Biochemist: The target is a bacterial oxidative damage protection protein, and the site spans helices and neighbouring loops. The binder is a nanobody, numbered sequentially rather than by an antibody scheme.

Target: MADVTCTRCSTTREGFERPPFPGAIGARVVTEICKDCWGQWLKQQTMLINHYGLNVMDPQARTFLTRNMDAFLFKGGQADDVDTSKQGTITY

Starting nanobody: QLQLVESGGGLVQPGGSLRLSCEASGFTGNISQMGWYRQAPGKQRELVAFINDYGRPNYADSVKGRFTISRDNAKNTVYLQMNSLRPEDTAIYYCAAAAYIDYYLPVYWGKGTPVTVSS

How do they meet?

Structural biologist: Every structure and outcome here is computed, with no measurement behind it. Binder Q33 hydrogen-bonds to the backbone of target L54 and V56. Binder Y37, F50, A96 and V107 surround target M57, while binder Y103 lies against target P20 and W38.

Biochemist: How would you classify Q33F in CDR1: enhancing, neutral or detrimental?

Structural biologist: Detrimental, by prediction. Phenylalanine cannot make glutamine's hydrogen bonds to the target backbone, which may be why no reliable binding arrangement emerges. The starting design remains the incumbent, our best so far.

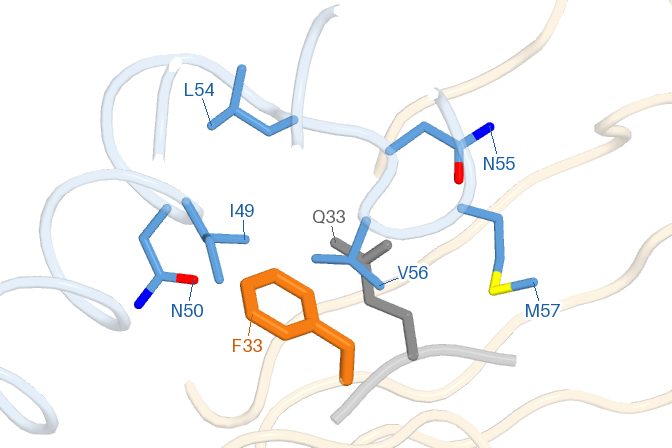
Q33F near target L54, N55 and V56, with the old side chain gray, the new orange and target residues blue. Throughout, dashed lines are the polar contacts of just the one model drawn; the text counts only contacts that most of the models share.

Biochemist: Is the S32L variant a weaker or stronger partner?

Structural biologist: Far stronger, the prediction says, and it becomes the incumbent. Serine has no stable partner, whereas leucine reaches from CDR1 to target I49. Binder Y100 also gains contacts with target L42 and Q45, so covering a hydrophobic spot may help seat CDR3.

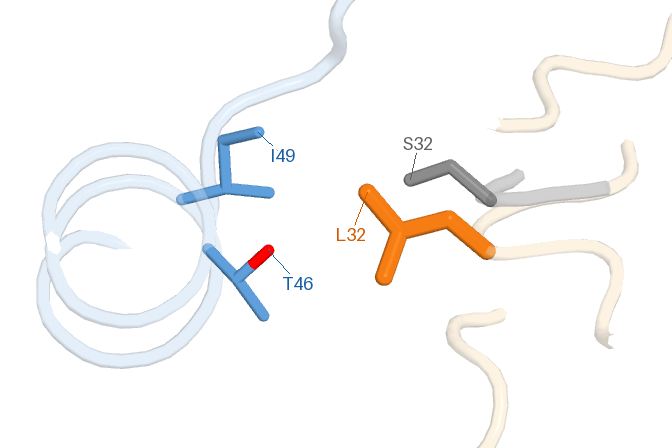
S32L beside target T46 and I49.

Biochemist: Is G29S a poorer binder than the incumbent?

Structural biologist: No, it is predicted to be equivalent, and is not kept. Neither residue at this CDR1 position steadily engages the target.

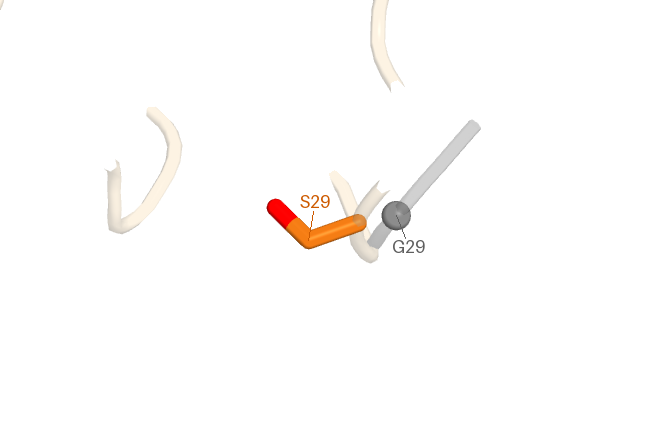
G29S, with no target residue close enough to draw.

Biochemist: How do you classify L32I+R56S+Y104F?

Structural biologist: Neutral for computed affinity, so the incumbent stays. Binder F104 rests more fully on target P20, but I32 only grazes target I49, and S56 loses a marginal contact with target N50. Gains and losses may cancel.

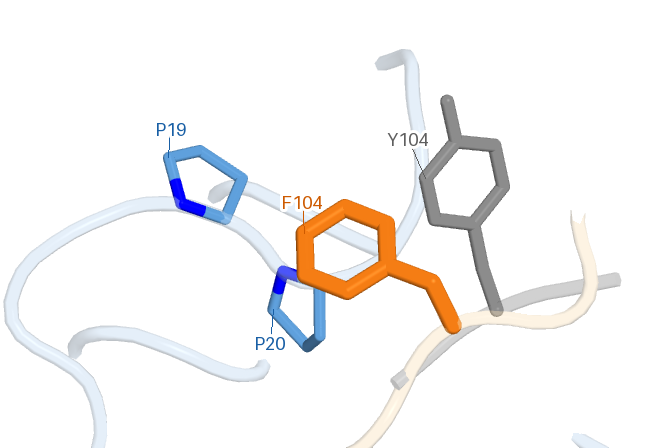
Y104F beside target P19 and P20.

Biochemist: Does M34W make a weaker or stronger partner?

Structural biologist: Stronger, as modelled, and it joins S32L in the incumbent. Both side chains merely brush target M57, so direct contact does not explain it. Binder D53 gains a hydrogen bond to target N50, suggesting an indirect adjustment of the loops.

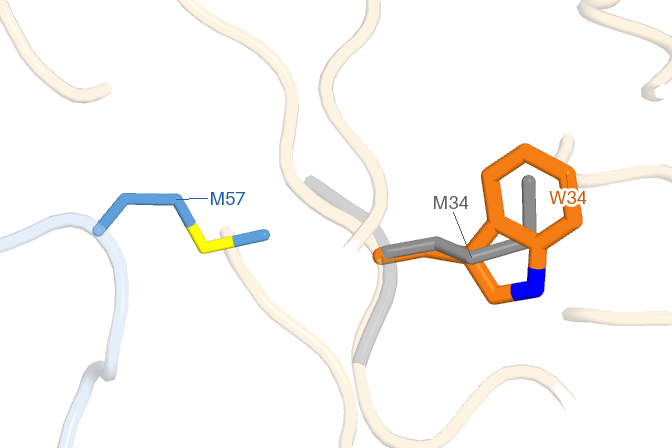
M34W near target M57.

Biochemist: Is L32I+Y100F+L105Y poorer than the incumbent?

Structural biologist: Yes, far poorer in prediction. Binder Y100 hydrogen-bonds to target Q45, T46 and the L42 backbone; phenylalanine, lacking the hydroxyl, loses those bonds. Binder Y105 trades target V56 for Q45 and I49, while I32 only skims target V56. The lost bonds are plausible culprits, but no replacement is isolated.

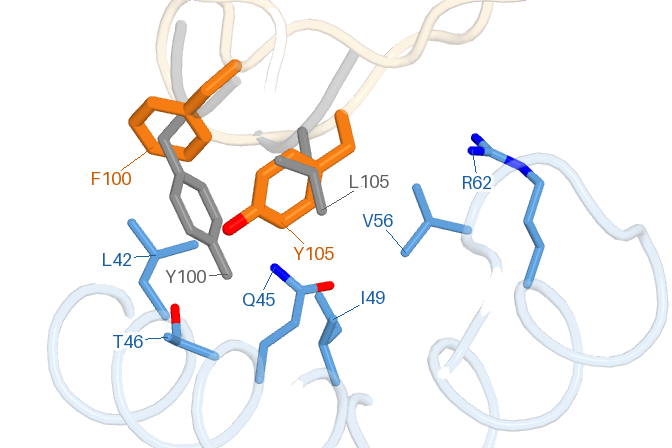
L105Y and Y100F with target L42, Q45, I49 and R62.

Biochemist: What is the effect of Q33Y+Y100R+V107L?

Structural biologist: Strongly detrimental to predicted affinity. Binder Y33 lies on target I49 and V56 without glutamine's backbone bonds, and R100 retains only the bond to target Q45. Binder L107 adds contact with target R62, but extra packing seems a poor exchange for well-placed hydrogen bonds.

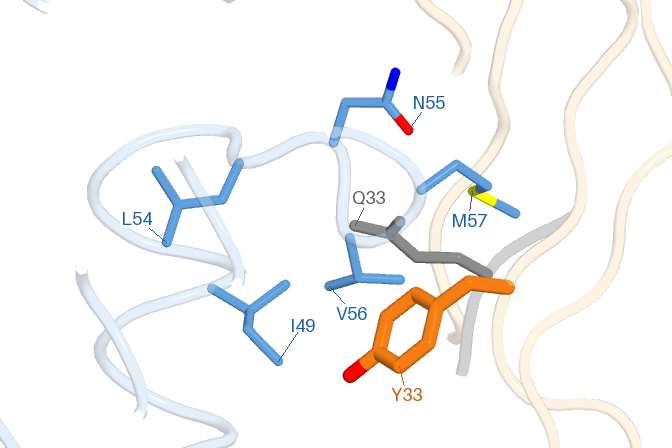
Q33Y among target I49, L54 and V56.

Biochemist: Is L32H+D102Y+P106D weaker or stronger?

Structural biologist: Weaker, by computation. Binder D106 forms a salt bridge with target R62, but H32 hardly reaches target I49, and Y102 has no steady partner. Binder D53 and Y100 lose hydrogen bonds, which may outweigh the new charge pair.

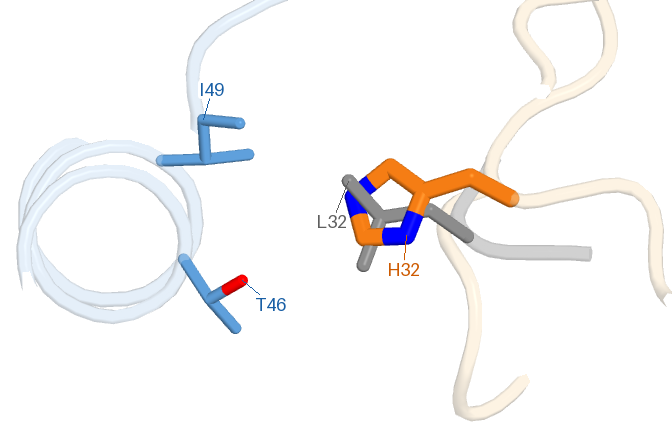
L32H beside target T46 and I49.

Biochemist: Does A97Y bind more poorly than the incumbent?

Structural biologist: Yes, it is expected to. Either residue at this CDR3 position only grazes target M57, so the contacts leave the loss unexplained.

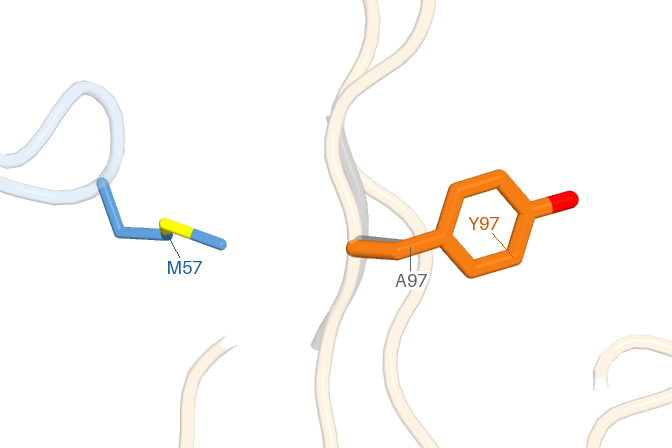
A97Y near target M57.

Biochemist: How would you classify L32N+Y103L+Y104V?

Structural biologist: Strongly detrimental, as modelled. Binder N32 loses touch with the target, while V104 stays marginal. Binder L103 still meets target F16 and W38 but loses the backbone hydrogen bond to W38. It also contacts target L42, which binder Y100 relinquishes, so CDR3 may sit differently.

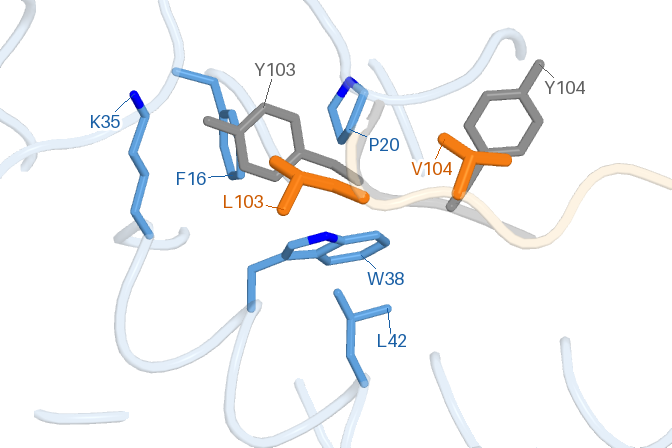
Y103L and Y104V with target F16, P20, W38 and L42.

Biochemist: Is V107G a weaker or stronger partner?

Structural biologist: Neither, by prediction, and it is not kept. Glycine gives up most of valine's contact with target M57, but binder W109 settles against that methionine, perhaps compensating.

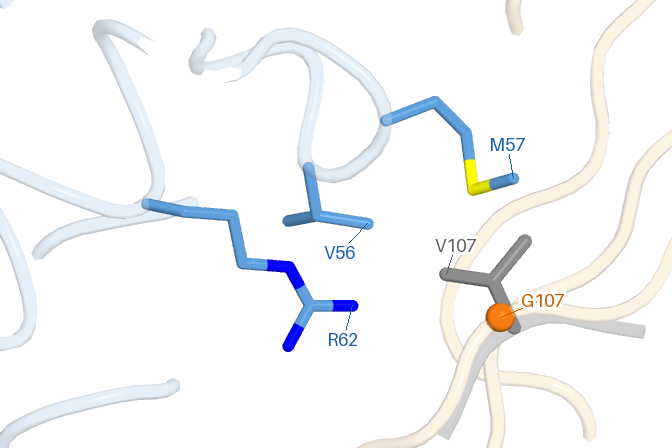
V107G near target V56, M57 and R62.

Biochemist: Is R56S+A96L+L105D a poorer binder?

Structural biologist: Yes, it is predicted to be far poorer, with no dependable placement on the target. In the incumbent, binder A96 meets target M57, L105 meets target V56, and R56 is peripheral. Crowding at 96 or a charge against a hydrophobic surface could be responsible, but this variant cannot distinguish them.

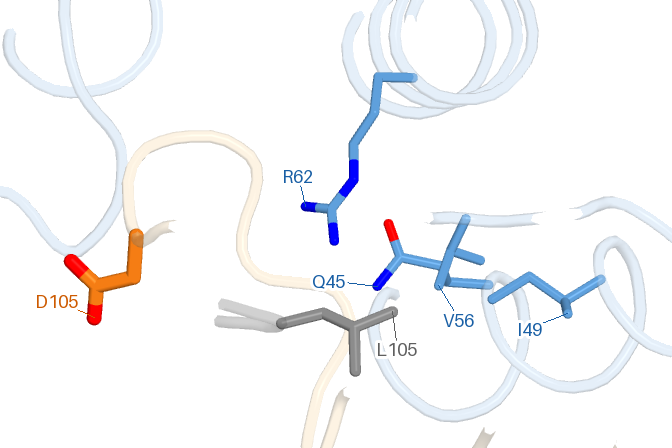
L105D laid onto the earlier design's pose, with target I49, V56 and R62.

Biochemist: Is D53L+A97L+Y103G enhancing, neutral or detrimental?

Structural biologist: Severely detrimental to computed affinity. Binder L53 loses the hydrogen bond to target N50, G103 leaves target F16 and W38, and L97 remains marginal. Losing both a polar link and an aromatic ring probably contributes.

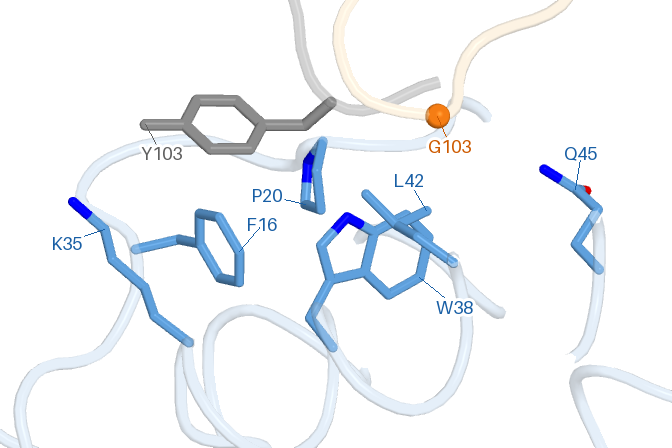
Y103G with target F16, W38, L42 and Q45.

Biochemist: And Y103I alone, weaker or stronger?

Structural biologist: Far weaker, as predicted here. The residue leaves target F16 and W38 for R62 and L65, and binder Y100 loses target L42. Hydrophobicity alone seems insufficient; tyrosine's broad ring may hold CDR3 against the aromatic patch.

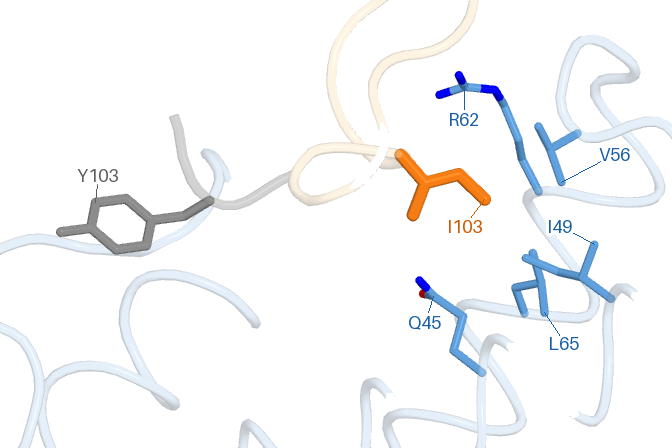
Y103I, with the old binder laid onto the new pose, near target V56, R62 and L65.

Biochemist: Is Y100Q poorer than the incumbent?

Structural biologist: Yes, in the prediction. Glutamine can form hydrogen bonds, yet keeps none of tyrosine's contacts with target L42, Q45 and T46. The ring probably supplies both packing and the reach to position its hydroxyl.

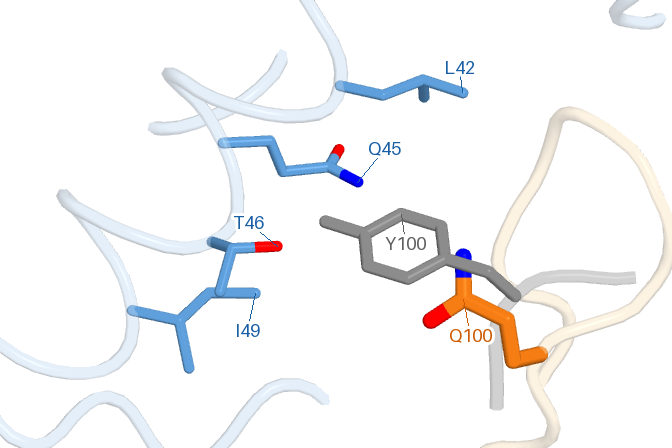
Y100Q beside target L42, Q45 and T46.

Biochemist: How do you classify V107S?

Structural biologist: Neutral, as computed, so the incumbent stands. Serine keeps contact with target M57 and hydrogen-bonds to target R62, while binder L105 loses target V56. An added hydrogen bond need not bring a net gain.

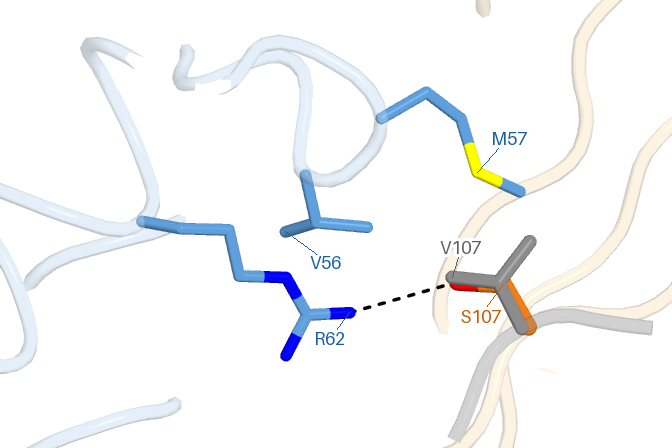
V107S near target V56, M57 and R62.

Biochemist: Is D53E+Y104G+V107T a weaker or stronger partner?

Structural biologist: Stronger, by prediction, and it becomes the incumbent. Binder E53 keeps the bond to target N50, G104 grazes target P20 as tyrosine does, and T107 stays on target M57. Binder W109 joins it there, but also does so in variants that bring no gain. The contacts offer no clear explanation, and no single replacement earns the credit.

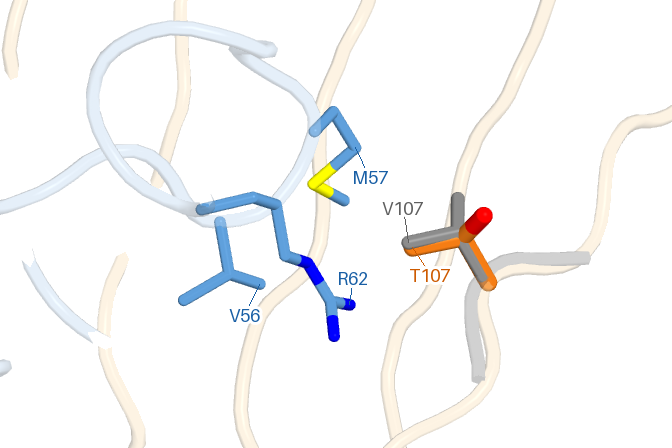
V107T beside target V56, M57 and R62.

Biochemist: Is A98V+Y103H+T107I poorer than that incumbent?

Structural biologist: Yes, far poorer, as modelled. Binder V98 presses more fully on target V56 and M57, and I107 adds target R62. However, binder H103 loses target K35 and the backbone bond to W38, while binder Y100 loses target L42 and Q45. This resembles other variants at 103, although the accompanying replacements may contribute.

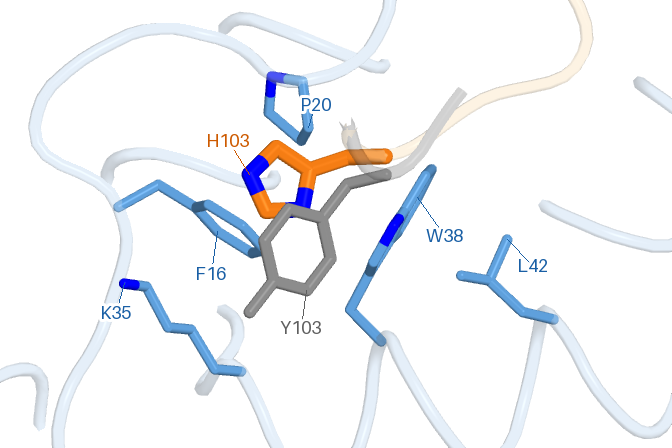
Y103H among target F16, P20, K35 and W38.

Biochemist: Which design comes out best overall?

Structural biologist: The one carrying S32L+M34W+D53E+Y104G+V107T. It is predicted to bind far better than the start, with a confidently modelled interface.

Final nanobody: QLQLVESGGGLVQPGGSLRLSCEASGFTGNILQWGWYRQAPGKQRELVAFINEYGRPNYADSVKGRFTISRDNAKNTVYLQMNSLRPEDTAIYYCAAAAYIDYGLPTYWGKGTPVTVSS

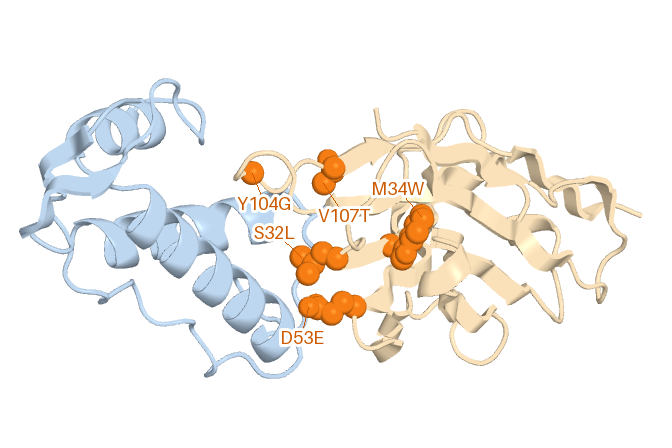
The final complex, with the target pale blue, the binder pale orange and side chains that differ from the start as orange spheres.

Biochemist: What does this target want from a binder?

Structural biologist: The predictions favor glutamine at binder 33 to bond with the target's loop backbone, tyrosine at 100 to pack and hydrogen-bond along its helix, and tyrosine at 103 against target F16 and W38. They also favor leucine at binder 32 near target I49, and tryptophan at 34, whose benefit appears indirect.

Less certainly, because the evidence comes from combined replacements, they favor an acidic side chain at binder 53 facing target N50, a small one at 96 against target M57, and leucine at 105 against target V56. Binder 107 tolerates small or polar residues, and 104 needs no ring.

They disfavor aromatics at binder 33, bulk at 97, and giving up Y100 or Y103, even when new contacts form elsewhere.